Substitutions in a minibinder for a Phormidesmis DUF2442 protein

The starting design is a 66-residue minibinder that rests its three strands, a loop and its second helix against the target, a DUF2442 domain-containing protein from Phormidesmis. All structures and binding effects here are computed, not measured.

Target sequence: MLATKPITTLIESVSYEAKGRCFEISLDNGSKLLVPVDLLVMELWEDGQLKAVPRPTDAQLSTVQVWSGGRSIDIDCIKQNFGLEQLLRAVAS

Starting design: MDYVFTVLARKDKTEKYIEIAKALEVEFVKSYGYLDDGYLFLRLVSDSRKKQEDAREILEAAMYND

The binder's strands cover target W45 and L50 and the helix bearing E85, Q86 and R89. Its helix 2 lies along target W67, S68 and the acidic pair D74 and D76. Each variant is compared with the parent sequence, meaning the best design so far, and all substitutions are in the binder.

Problem 1. D2 in strand 1 has no steady target contact, and Y32 in strand 2 grazes target V41 and Q86. Is predicted binding preserved, improved, or reduced following D2->I and Y32->F?

Solution. Preserved, and the parent sequence stays. I2 packs against target W45, F32 remains peripheral, and binder Y34 gains contacts with target L39, R89 and A90. These additions bring no clear benefit.

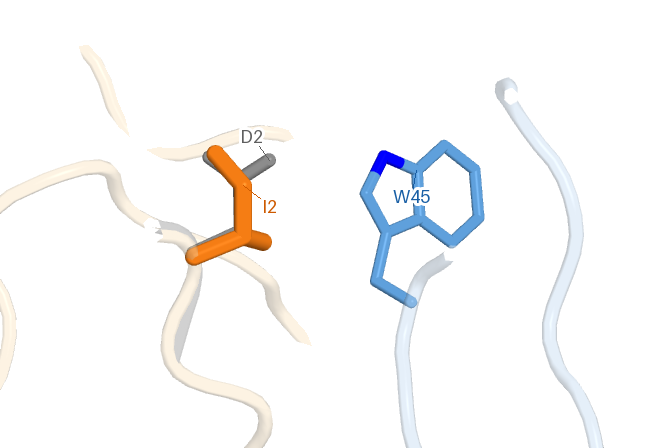
D2->I beside target W45, with the old side chain gray, the new one orange and target residues blue. Each close-up shows one of several predicted models, with close polar atoms joined by dashes; the text counts only contacts that most of the models share.

Problem 2. V29 in strand 2 rests against target W45 and L50. True or false: V29->Y would boost predicted affinity.

Solution. False; predicted affinity falls sharply, and the substitution is dropped. The variant cannot be placed on the target with confidence, so its contacts are unknown. Tyrosine may be too bulky for a space that suits valine.

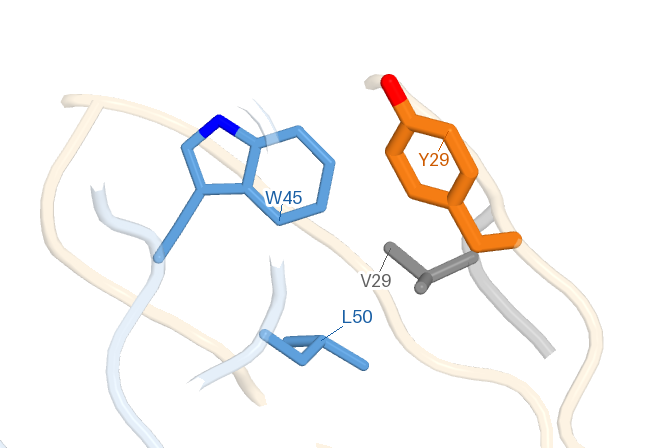
V29->Y with target W45 and L50.

Problem 3. In helix 2, E57 has no steady partner, while Y64 lies against target T4 through I7 and hydrogen-bonds to E85. Would E57->T with Y64->R be a predicted step backward?

Solution. No, a predicted step forward, and both enter the parent sequence. T57 hydrogen-bonds to target R71, while R64 keeps only the packing against target P6. The new bond may outweigh the lost contacts, but neither substitution is tested alone.

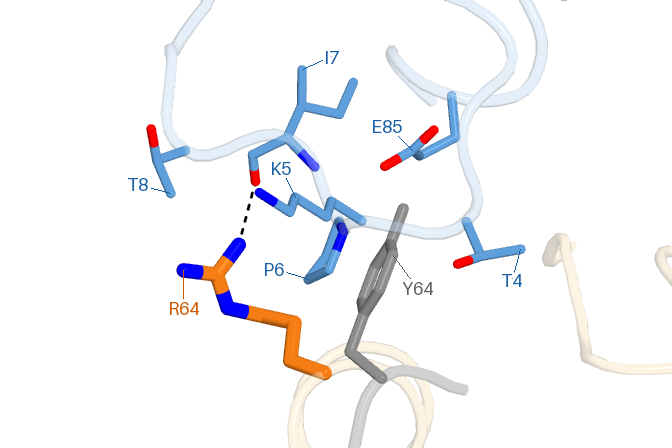
Y64->R with target T4 through T8 and E85.

Problem 4. F5 in strand 1 only brushes target N81. Could you tell whether F5->M improves predicted affinity?

Solution. No, predicted affinity drops steeply, so F5 stays. M5 has no steady target contact, and so small a change does not explain the loss. Phenylalanine may support the binder's own sheet better than flexible methionine.

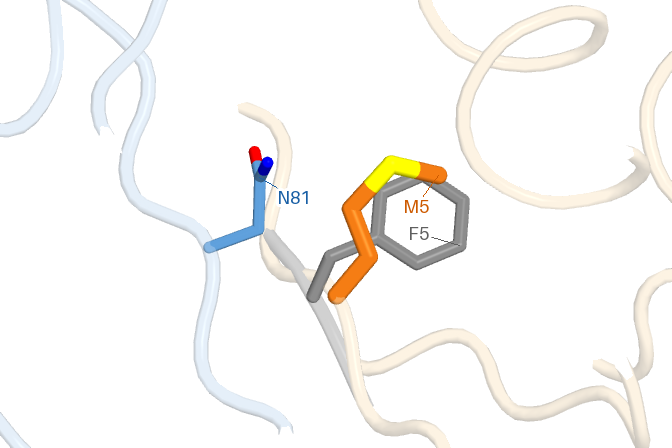
F5->M near target N81.

Problem 5. R56 in helix 2 touches target S72 and hydrogen-bonds to N81. Is predicted binding preserved, improved, or reduced following R56->F?

Solution. Improved, and F56 is carried forward. Its ring nestles against target S68, R71, S72 and G83, although binder T57 loses its bond to target R71. Broader packing probably helps, as may removing a positive charge near that arginine.

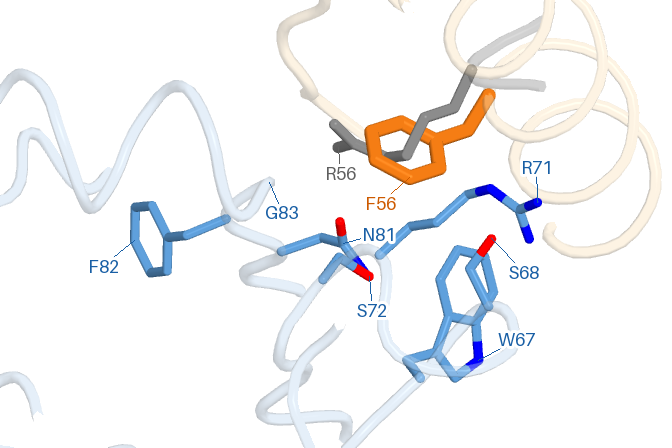
R56->F with target W67, S68, R71, S72 and N81 through G83.

Problem 6. V4 in strand 1 sits against target E43, L44, W45 and L50, while loop residue G33 has no steady contact. True or false: V4->L with G33->E would boost predicted affinity.

Solution. True, predicted affinity goes up, and both are kept. L4 gives up target W45, retains the other packing and forms a backbone hydrogen bond with target N81. E33 finds no partner, but neighboring Y34 hydrogen-bonds to target S93. The sheet may sit more snugly, through either substitution.

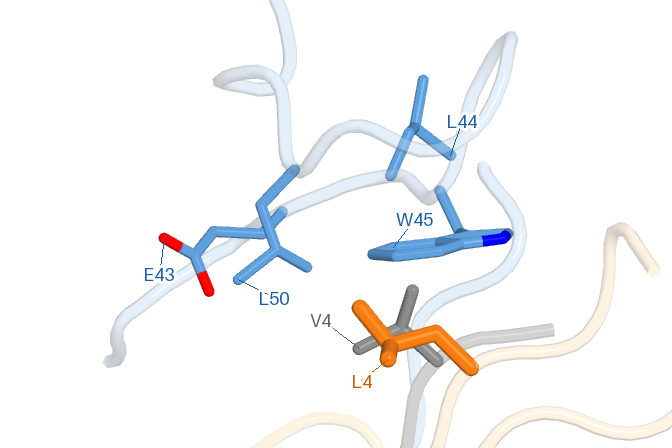
V4->L with target E43, L44, W45 and L50.

Problem 7. F41 in strand 3 packs against target Q86 and R89. R64 in helix 2 touches target I7, hydrogen-bonds to the T9 backbone and lies near the like-charged R71. Would F41->N with R64->M be a predicted step backward?

Solution. Yes, predicted binding worsens greatly, and neither is kept. N41 only skims target Q86, and M64 scarcely reaches target K5 through I7 and E85. Lost aromatic packing and the lost hydrogen bond could both contribute.

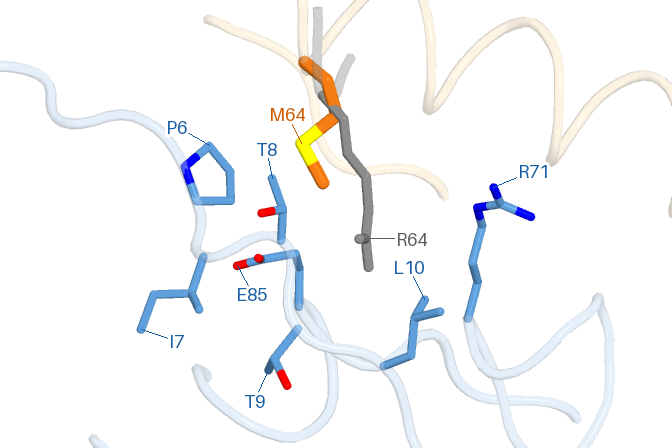
R64->M with target P6 through L10, R71 and E85.

Problem 8. In strand 1, Y3 grazes target K79 and F5 grazes target N81. Can you say whether Y3->F with F5->V improves predicted affinity?

Solution. No, predicted affinity is steady, and the parent sequence stands. Both new residues make the same faint contacts. Valine and phenylalanine favor strands more than methionine does, which may explain why position 5 tolerates this substitution.

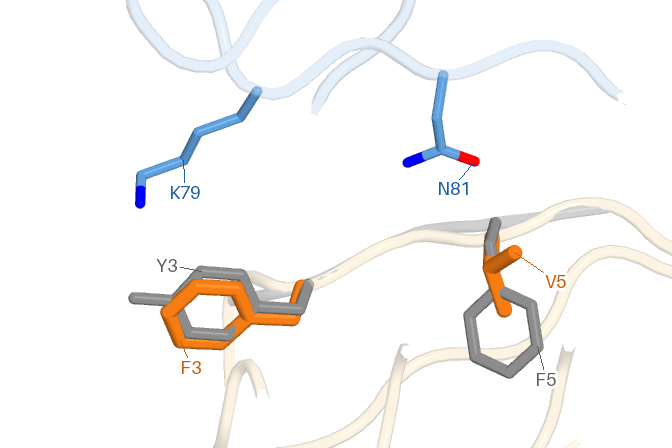
Y3->F and F5->V with target K79 and N81.

Problem 9. Loop residue D37 forms a salt bridge with target R89. Is predicted binding preserved, improved, or reduced following D37->N?

Solution. Reduced, so D37 remains. N37 loses the bridge and merely brushes target L2, while binder Y34 and L35 lose packing against target A90 and R89, respectively. Asparagine is similar in size, so the charge probably anchors this loop.

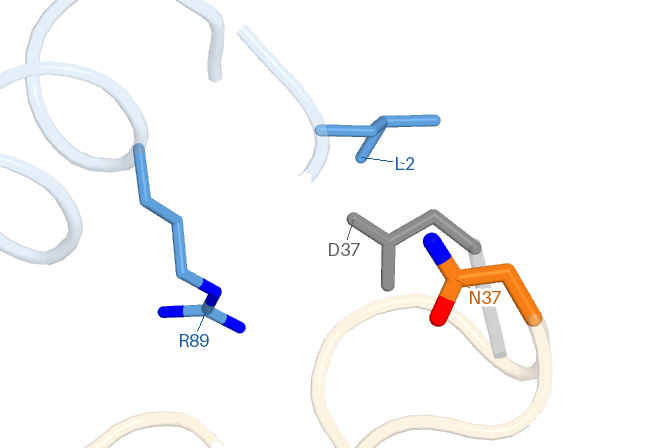
D37->N with target L2 and R89.

Problem 10. F5 in strand 1 lightly touches target N81, and E53 in helix 2 packs and hydrogen-bonds with target W67 and S68. True or false: F5->P with E53->W would boost predicted affinity.

Solution. False; predicted affinity goes far down, and both are discarded. The binder shifts, and neither new residue holds a target contact. Proline may disrupt the strand, and tryptophan may not fit glutamate's polar site.

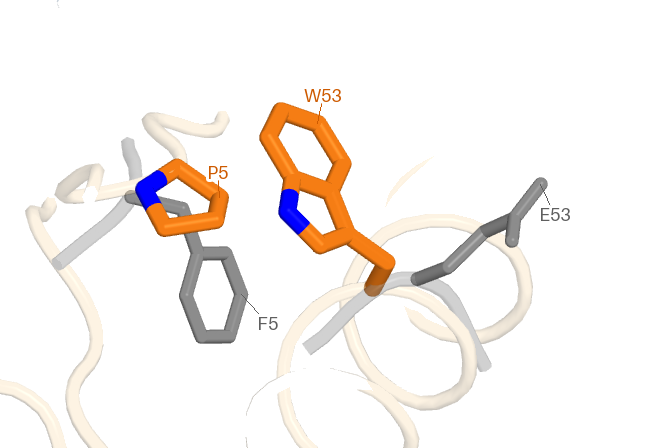
F5->P and E53->W, with the old binder overlaid on the new pose.

Problem 11. In helix 2, F56 lies against target S68, R71, S72 and G83, and E60 forms a salt bridge with target R71. Would F56->R with E60->S be a predicted step backward?

Solution. Yes, predicted binding worsens, and the parent sequence is unchanged. R56 regains its bond to target N81 but misses S68 and G83, while binder S60 hardly reaches target R71. This fits the earlier preference for phenylalanine, though the lost bridge may also matter.

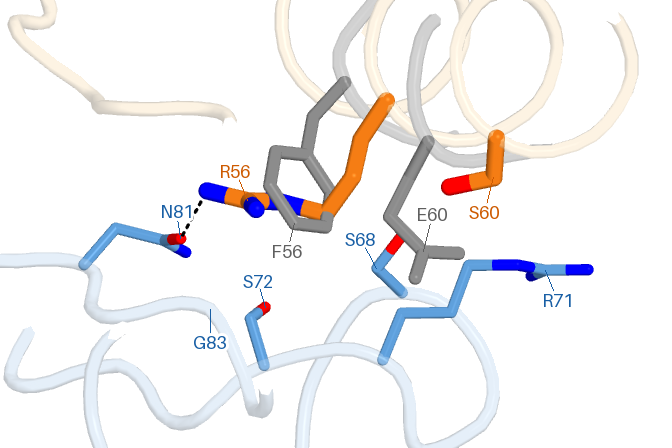
F56->R and E60->S with target S68, R71, S72, N81 and G83.

Problem 12. M1, at the binder's tip, grazes target W45, while E53 in helix 2 hydrogen-bonds to target W67 and the S68 backbone. Could you tell whether M1->L with E53->K improves predicted affinity?

Solution. No, predicted affinity drops heavily, and neither is retained. L1 packs against target L44 and K79. K53 touches target W67 and forms a salt bridge with D76, but loses glutamate's hydrogen bonds. Those may matter more, and K53 may also crowd binder R49, which loses its packing against target W67.

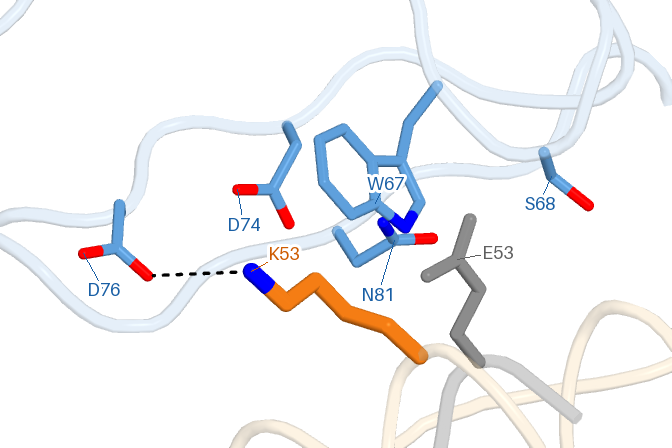
E53->K with target W67, S68, D74, D76 and N81.

Problem 13. R49 in helix 2 leans on target W67 and forms salt bridges with D74 and D76. Is predicted binding preserved, improved, or reduced following R49->W?

Solution. Greatly reduced, so the variant is set aside. W49 still meets target W67, but the bridges vanish. This acidic patch appears to need a positive partner.

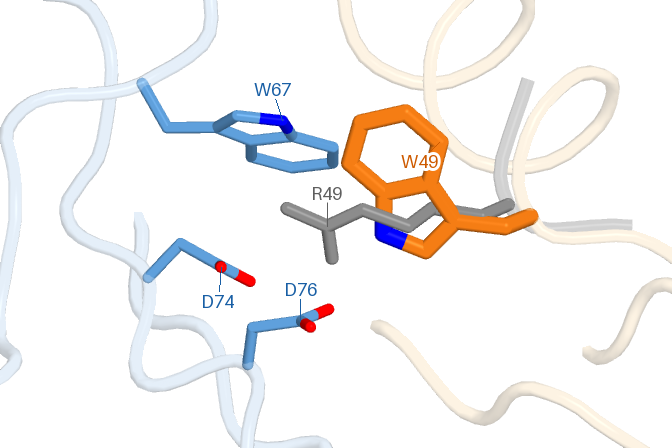
R49->W with target W67, D74 and D76.

Problem 14. Q52 in helix 2 rests against target W67. True or false: Q52->D would boost predicted affinity.

Solution. False; predicted affinity falls a long way, and Q52 stays. D52 makes no steady target contact. Aspartate is probably too short, and its charge may be unwelcome near the target's acidic patch.

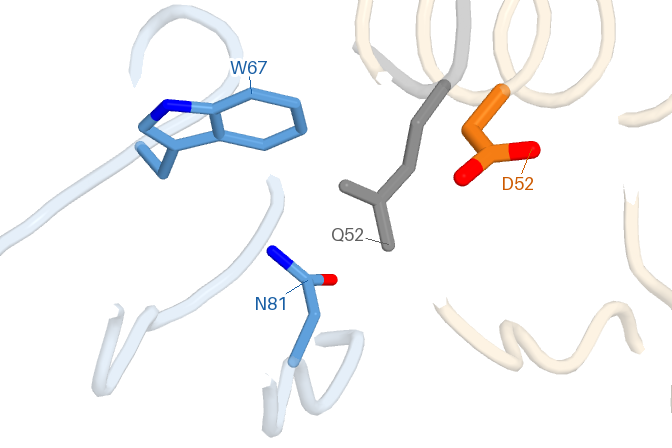
Q52->D with target W67 and N81.

Problem 15. In helix 2, R49 touches target W67 and pairs with D74 and D76, while binder A61 has no steady contact. Would R49->K with A61->D be a predicted step backward?

Solution. No, a predicted step forward, and both are adopted. K49 keeps the bridges and the packing against target W67. D61 takes over from binder E60 in bridging to target R71, and binder T57 hydrogen-bonds to target S68. Better charge pairing may explain the gain, though neither substitution is isolated.

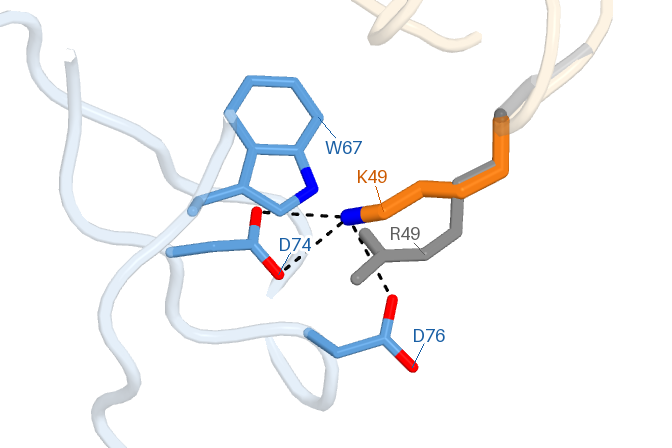
R49->K with target W67, D74 and D76.

Problem 16. L8 in strand 1 packs against target E85 and R89, and binder loop residue D36 has no steady contact. Can you say whether L8->R with D36->P improves predicted affinity?

Solution. No, predicted affinity drops sharply, and both are rejected. R8 forms a salt bridge with target E85 but sits near the positive R89, while binder P36 finds no partner. Charge repulsion, a stiffened loop or both may be responsible.

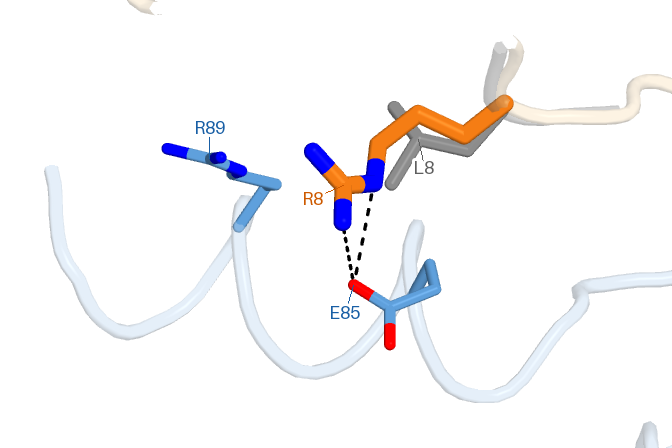
L8->R with target E85 and R89.

The best design overall carries V4->L, G33->E, R49->K, R56->F, E57->T, A61->D and Y64->R. It is predicted to bind far better than the starting design, and its interface is modelled with confidence.

Final design: MDYLFTVLARKDKTEKYIEIAKALEVEFVKSYEYLDDGYLFLRLVSDSKKKQEDAFTILEDAMRND

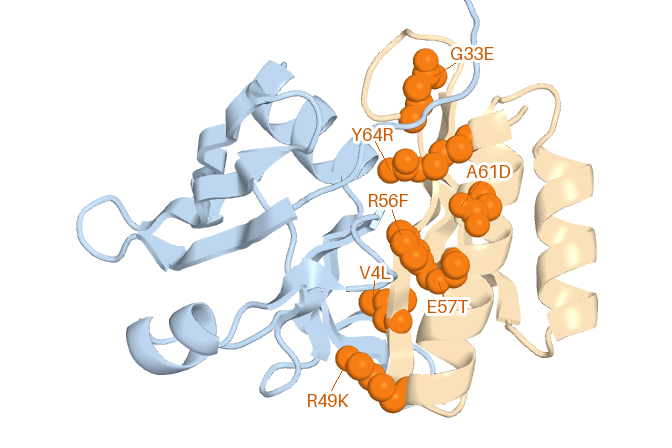
The final complex, with the target pale blue, the binder pale orange and side chains that differ from the start as orange spheres.

On binder helix 2, the predictions favor a positive residue at 49 facing target D74 and D76, glutamine at 52 against target W67, glutamate at 53 bonding to target W67 and S68, and phenylalanine at 56 beside target S72 and G83. Binder T57 and D61 near target R71, and binder R64 along target I7 and T9, are supported only by paired substitutions.

On the binder's sheet, the predictions favor aliphatic residues at 4 and 29 over the target's L44, W45 and L50 patch. Around target R89, they favor hydrophobic residues at binder positions 8 and 41 and an acid at loop position 37. Binder position 5 seems to need a good strand former. The predictions argue against a bulky ring at 29, a short acid at 52 and removing the charge at 37 or 49. Less certainly, they also disfavor a positive charge at 8 or 53 and proline at 5 or 36.